# Designing a nanobody against a BrnT family toxin

The target is a BrnT family toxin from an Anaerolineales bacterium: MQSIEIVIIELLWDDWNIEHIARHDVVPDEVELSLTDEHAVFLKAKENRVMVLGRAGDRLISTVMNEQATKGQYYVITARDMSKKERAFYRAQKGKHDE

The starting nanobody, numbered sequentially along its chain, is: QVQLQESGGGLVAAGGSLRLSCAASGNIFNIFINGWYRQAPGKERELVASIFSSGRTNYADSVKGRFTISRDNAKNTVYLAMASLKPEDTAVYYCAAIDGIRFGDDGEASPQKHYWGQGTQVTVSS

Computed backbone of the complex, before any changes:
Amino acid sequence: MQSIEIVIIELLWDDWNIEHIARHDVVPDEVELSLTDEHAVFLKAKENRVMVLGRAGDRLISTVMNEQATKGQYYVITARDMSKKERAFYRAQKGKHDE
Amino acid sequence: QVQLQESGGGLVAAGGSLRLSCAASGNIFNIFINGWYRQAPGKERELVASIFSSGRTNYADSVKGRFTISRDNAKNTVYLAMASLKPEDTAVYYCAAIDGIRFGDDGEASPQKHYWGQGTQVTVSS
Repeated sequence: MQSIEIVIIELLWDDWNIEHIARHDVVPDEVELSLTDEHAVFLKAKENRVMVLGRAGDRLISTVMNEQATKGQYYVITARDMSKKERAFYRAQKGKHDE
Repeated sequence: QVQLQESGGGLVAAGGSLRLSCAASGNIFNIFINGWYRQAPGKERELVASIFSSGRTNYADSVKGRFTISRDNAKNTVYLAMASLKPEDTAVYYCAAIDGIRFGDDGEASPQKHYWGQGTQVTVSS
């Protein structure tokens, strides 16, 4: 039987990751908003990592975050504008789920 | 089955205050009320305020300093305190909620469900 994890995601912020994403001109609120995008794409990667492709206002954000020991808590590793490849993937998935 | 119920709207004079409430009922185990939107006649629905599970908040520029969003986790209720109301704030106000994320074995989550209340009218008279 396949396991389905249902979580309300809580992002964890500290001075380090806030300053890190600021190098890409991203602020925590933009990451938080992008996770509420009804077309957001959540992808599990290597153990504990999740990538999120989501929109905050007019901005398309790519976020990488690590699941913490507490279920549902995620530490933001980095966030930036989506690459061209990521935007293409996001648009393809958005059209697929809208159908 | 999930239902969102707004309350606290009404008619108020400019400069006045209102407090809106949003509560969820039904199968609410994985439901998170995350914000308030509003829609004035002839306009598109717009985000007014968000409250995230981290506790962070976000506000539309037009309401910053006048509106405050807050959450009572014990009651699973979200509030919007509205002060210094202007005629431009006249709109139907909707609360919104999101479902928990469901990750499949392929590592891709299903699209996150979004829920809307039926709305409560706020009218600010000059």

All structures and binding outcomes here are computational predictions, and none has been measured.

## CDR3 and CDR2 beside the target's strands

In CDR3, binder G107 shares a backbone hydrogen bond with target K44, while E108 touches target L43 and hydrogen-bonds to Q93. What do G107V and E108Y do?

They are predicted to impair binding severely, leaving no reliable bound arrangement. The loop may need glycine's flexibility, though either replacement could be responsible.

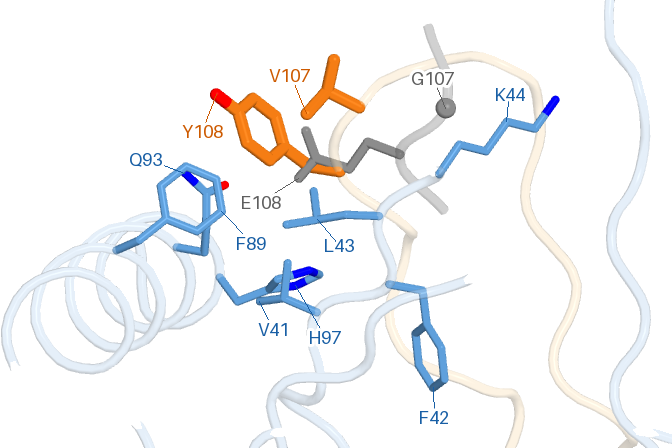
G107V and E108Y near target L43, K44 and Q93, with old side chains gray, new ones orange and target residues blue. Each close-up shows one of several predicted models, with close polar atoms joined by dashes; the text follows the consensus of the predictions, so the two can differ.

Binder I101 pairs with target V7's backbone and rests against I9 and F42; binder D105 grazes target Q2 and S3. How do I101T and D105R fare?

The modelled interaction gets much weaker, and its geometry becomes uncertain. Polar threonine may suit those hydrophobic neighbours poorly, but the charge reversal could also matter.

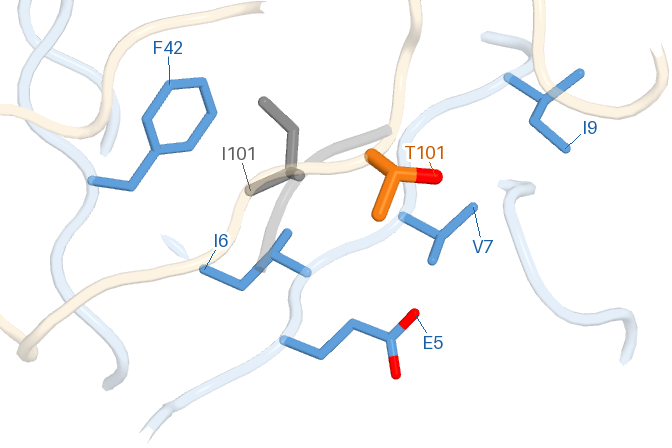
I101T beside target V7, I9 and F42.

Binder H114 hydrogen-bonds to target T36's backbone and touches E38. What if H114G accompanies D105P, near target Q2 and S3?

This variant is expected to hurt greatly and cannot be placed with confidence. Proline may distort the loop, while glycine removes a contacting side chain.

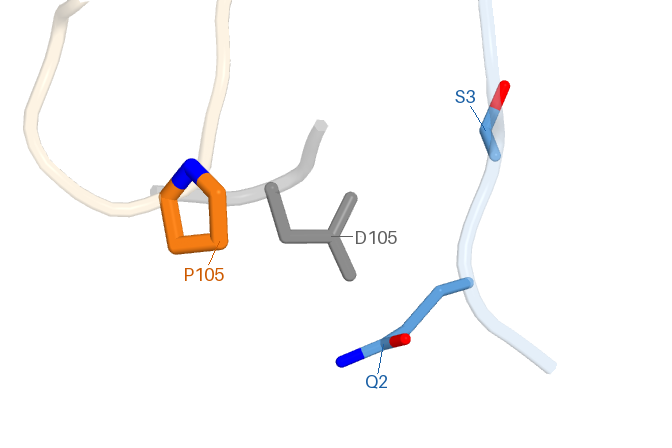
D105P overlaid on the parent's pose, near target Q2 and S3.

Binder F103 pairs with target E5's backbone and touches F42, K44 and V50; binder Q112 skims target L35 through E38. What follows from F103Q and Q112E, plus G107A and H114Y at the contacts just described?

Predicted binding falls sharply, with no dependable placement. Losing phenylalanine's hydrophobic ring is one plausible cause among several.

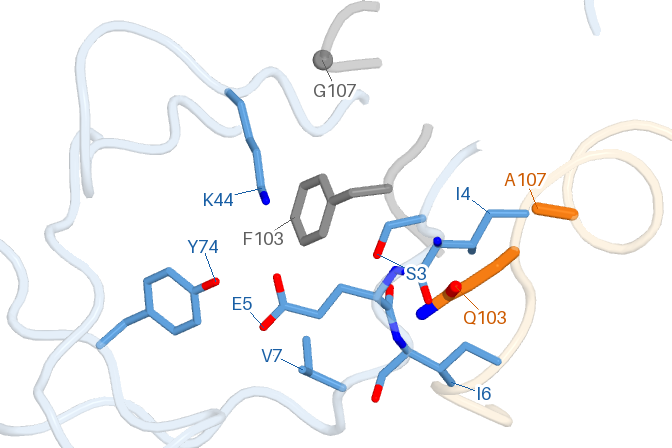
F103Q and G107A overlaid on the parent's pose, near target E5 and K44.

In CDR2, S54 hydrogen-bonds to target E32. What does S54H do alone?

It is predicted to impair binding greatly. No trustworthy arrangement emerges, but histidine's ring may be too bulky for the space serine occupies.

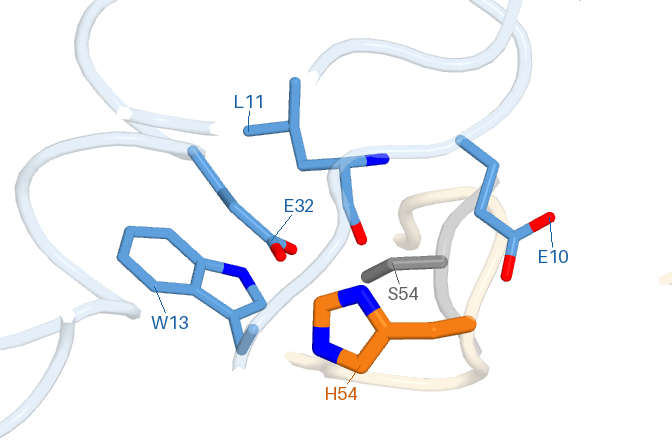
S54H near target E10, W13 and E32.

## The binder's loops and the target's helical face

In CDR1, F32 lies against target I8, while binder H114 still meets target T36 and E38. How do F32G and H114F change things?

The modelled interaction gets stronger, and this variant replaces the starting design as the parent sequence. Binder G32 only brushes target V7 and I8, and binder F114 rests on target E38. The nanobody shifts, giving up some CDR1 and CDR2 contacts. Its framework now engages: Y37 hydrogen-bonds to target T36's backbone, and binder E44 and R45 form salt bridges with target K94 and E38. This repositioning may explain the gain.

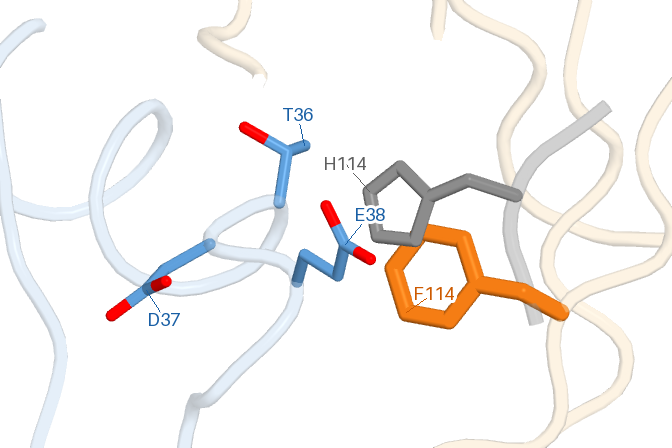
H114F beside target T36, D37 and E38.

Binder N58 now hydrogen-bonds to target D29 and E32 and touches L33. Binder D105 contacts target M1, while binder D99 and S110 graze target V7 and F42, respectively. What about N58F, D99Y, D105Q and S110W?

Together they are expected to hurt. F58 keeps target L33 and Y99 reaches target I6, but Q105 and W110 find no lasting partners. Phenylalanine cannot supply asparagine's hydrogen bonds, which probably contributes.

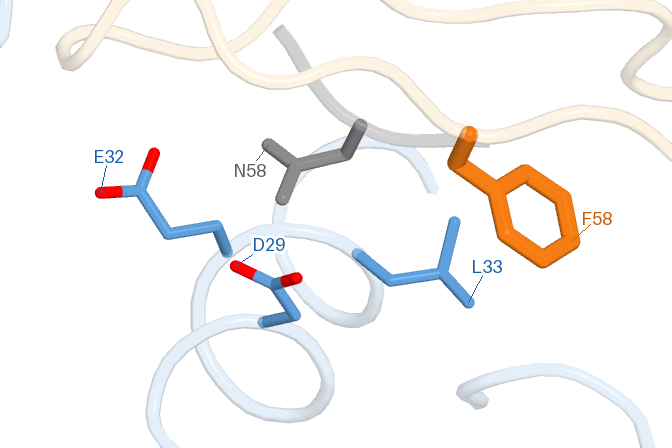
N58F near target D29, E32 and L33.

Binder P111 sits against target H97. What is the effect of P111R?

It is predicted to improve binding and is carried forward. Arginine keeps target H97, adds H39 and hydrogen-bonds to Q93's backbone. Its length and hydrogen-bond donors likely reach partners unavailable to proline.

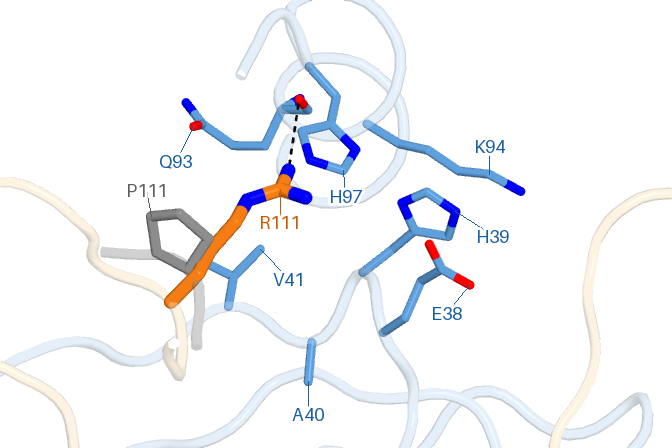
P111R among target H39, Q93 and H97.

## Along the target's N-terminal segment

Binder D99 has no stable contact, while I101 pairs with target I6's backbone and touches I6 and F42. Do D99E and I101V matter?

The pair is expected to help and joins the parent sequence. E99 reaches target I4, while V101 retains isoleucine's contacts and adds a backbone bond to target E5. Neighbouring binder R102 and F103 exchange some partners, suggesting that the loop settles more favourably along this segment.

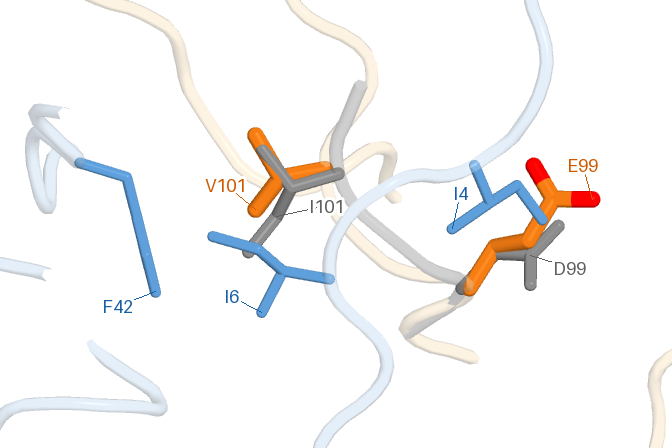
D99E and I101V beside target I4, I6 and F42.

Binder N30 currently lacks a consistent target partner. What does N30S do?

Predicted binding is essentially unchanged, so N30 stays. Serine also finds no partner, which probably explains the indifference.

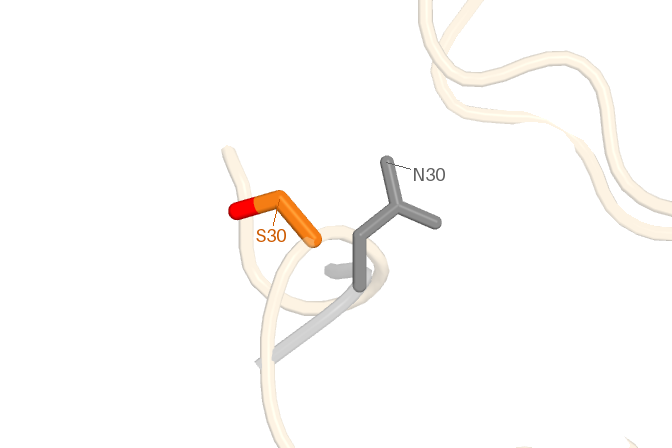
N30S, with no target residue close enough to draw.

Binder S53 and S54 touch target I9 and E10, respectively; binder I98 and G104 skim target T36 and Q2. How do S53P, S54N, I98Y and G104A fare?

The modelled interaction gets weaker. Y98 brushes target I8 and L35, and the other positions keep their partners, so the contacts do not explain the loss.

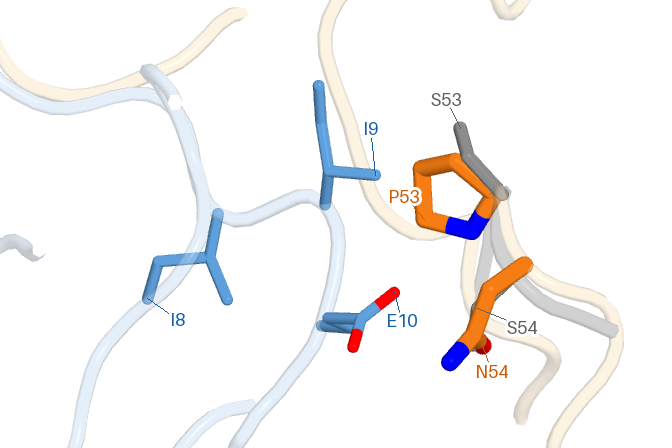
S53P and S54N near target I8, I9 and E10.

Binder I33 touches target T36, while F103 nestles among target E5, I6, F42, L43 and K44. What happens with I33D and F103M?

They are predicted to impair binding. M103 keeps most of those neighbours, but D33 merely grazes target I8, and binder F52 and N58 lose contacts. Introducing charge at a hydrophobic contact, or losing the aromatic ring, may be costly.

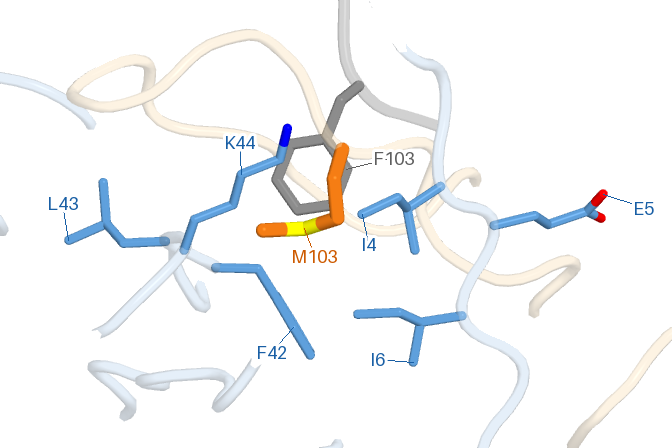
F103M among target I4, I6, F42 and K44.

## Around target E32, T36 and F42

With binder I33 still against target T36, what does I33F do?

The modelled interaction stays about the same, and the parent sequence is retained. F33 also touches target T36, while binder F52 trades target E32 for T36. Either hydrophobic side chain seems adequate.

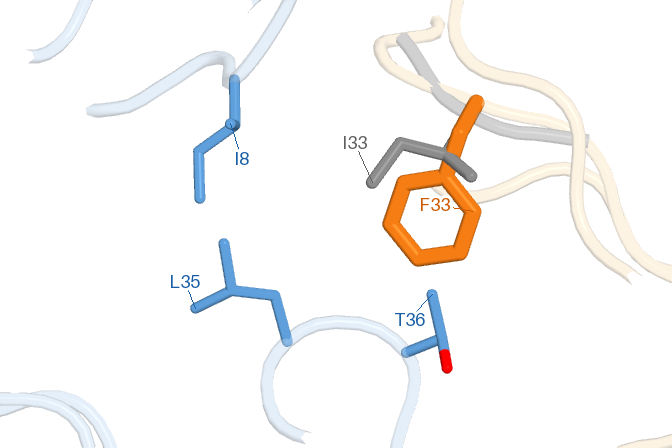
I33F near target I8, L35 and T36.

Binder N58 hydrogen-bonds to target E32 and touches L33; binder V101 pairs with the backbone of target E5 and I6 and touches F42. What comes of N58R and V101T?

This variant is expected to hurt. R58 forms salt bridges with target D29 and E32, but binder R56 loses its bridge to D29, and T101 lacks the bond to target E5. Threonine's polarity is again a suspect, though not isolated.

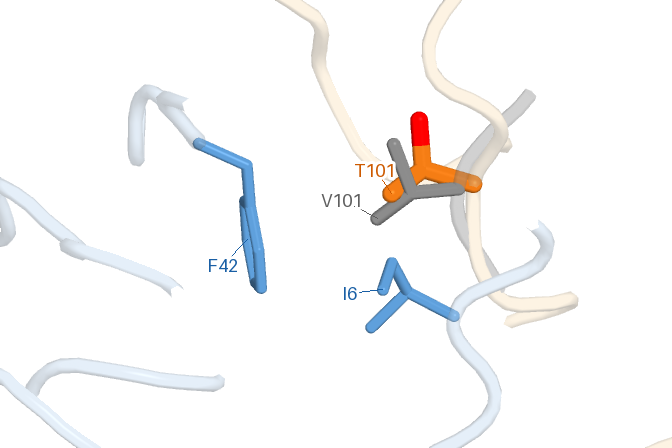
V101T beside target I6 and F42.

Binder F29 has no lasting contact, and binder I33 and S54 touch target T36 and E10. Binder E108 skims target F42 through K44. How do F29S, I33F, S54A and E108I perform?

They are predicted to improve binding, and all enter the parent sequence. A54 adds a backbone bond to target I9, while contacts at the other replaced positions are unchanged. Binder N58 and D105 gain hydrogen bonds to target D29 and Q2. Since I33F alone makes little difference, the gain probably involves the others, perhaps alanine letting the backbones approach.

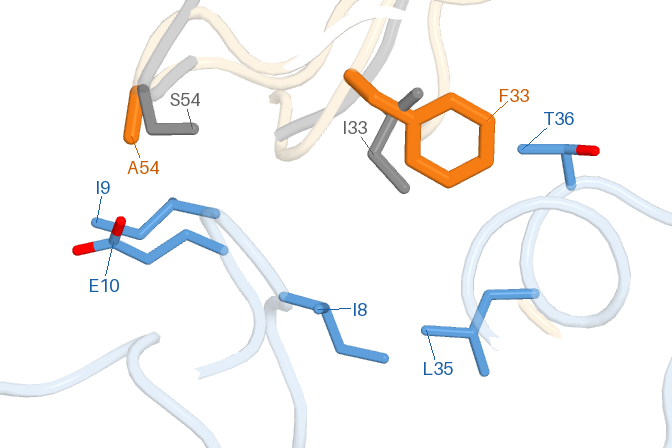
S54A and I33F near target I9, E10 and T36.

Binder S50 lightly touches target T36, and Y59 grazes target D29 and L33. What do S50V and Y59H bring?

The modelled interaction weakens. V50 sits more firmly against target T36, and H59 brushes only target L33. Contacts are also gained elsewhere, leaving the decline unexplained.

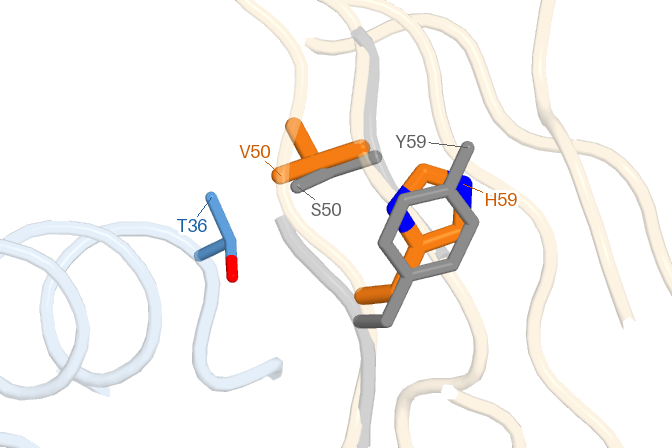
S50V and Y59H with target T36.

Binder A54 pairs with target I9's backbone and touches E10, while binder F103 spans target E5, I6 and F42 through K44. What about A54I and F103P?

They are expected to hurt greatly. I54 loses the backbone bond, and P103 retains only target I6 and K44. Isoleucine may crowd CDR2, while proline, lacking both an aromatic ring and a backbone NH, may disrupt CDR3.

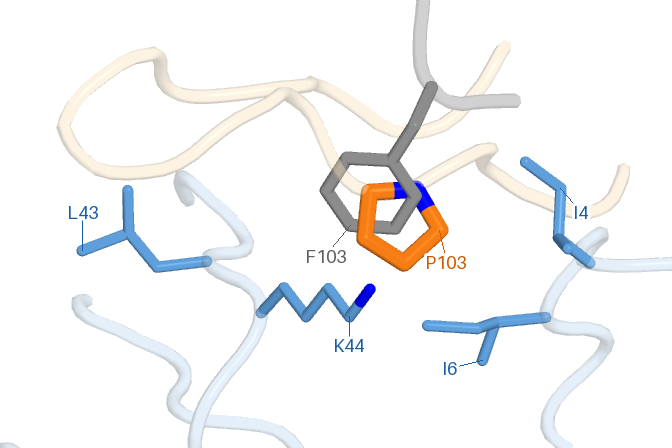
F103P near target I6 and K44, with the parent overlaid on the variant's pose.

Binder G32 skims target V7 through I9, E99 touches target I4, G104 grazes target Q2, and S110 pairs with target F42's backbone. What results from G32V, E99R, G104A and S110N?

The modelled interaction gets far weaker. V32 contacts target V7, A104 brushes target S3 and N110 keeps the backbone bond, but R99 loses target I4. Binder N30, F52 and S53 also lose contacts, so valine may be pushing CDR1 and CDR2 away.

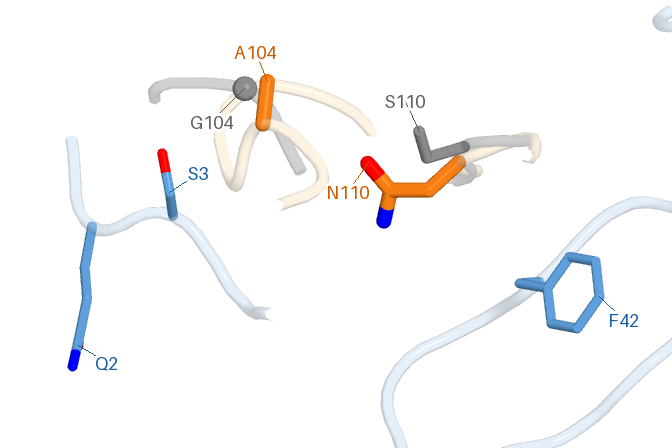
S110N and G104A near target Q2, S3 and F42.

## The whole interface

The best design carries F29S, F32G, I33F, S54A, D99E, I101V, E108I, P111R and H114F. Its interface is confidently modelled, and it is predicted to bind far better than the start.

Its sequence is: QVQLQESGGGLVAAGGSLRLSCAASGNISNIGFNGWYRQAPGKERELVASIFSAGRTNYADSVKGRFTISRDNAKNTVYLAMASLKPEDTAVYYCAAIEGVRFGDDGIASRQKFYWGQGTQVTVSS

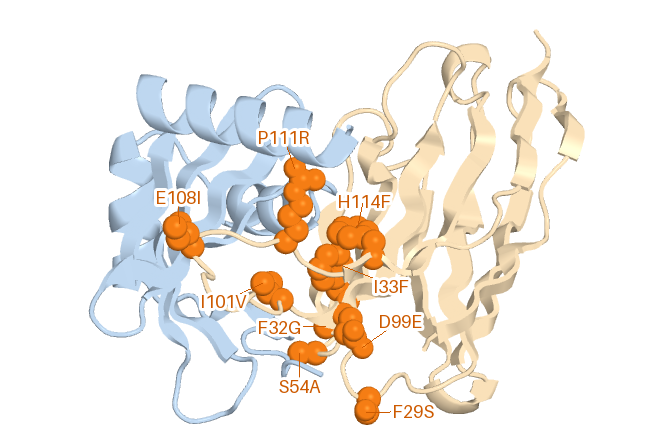
The final complex, with the target pale blue, the binder pale orange and changed side chains as orange spheres.

The predictions favor a CDR3 that pairs with the target's backbone at E5, I6 and F42 and covers I6 and F42 with hydrophobic side chains, here binder V101 and F103. A long hydrogen-bond donor at binder position 111, reaching target H39, Q93 and H97, has the clearest support, since P111R is the only gain isolated to one replacement.

Elsewhere on the binder, they favor small residues at 32 and 54, a hydrophobic residue at 33, phenylalanine at 114 and asparagine at 58 facing target D29 and E32. Framework E44 and R45 supply charges complementary to target K94 and E38.

They disfavor bulk at binder position 54. Threonine at 101, aspartate at 33, and replacing F103 or G107 also look best avoided, although that evidence comes from combined replacements. Extra contacts, even salt bridges, do not guarantee stronger predicted binding.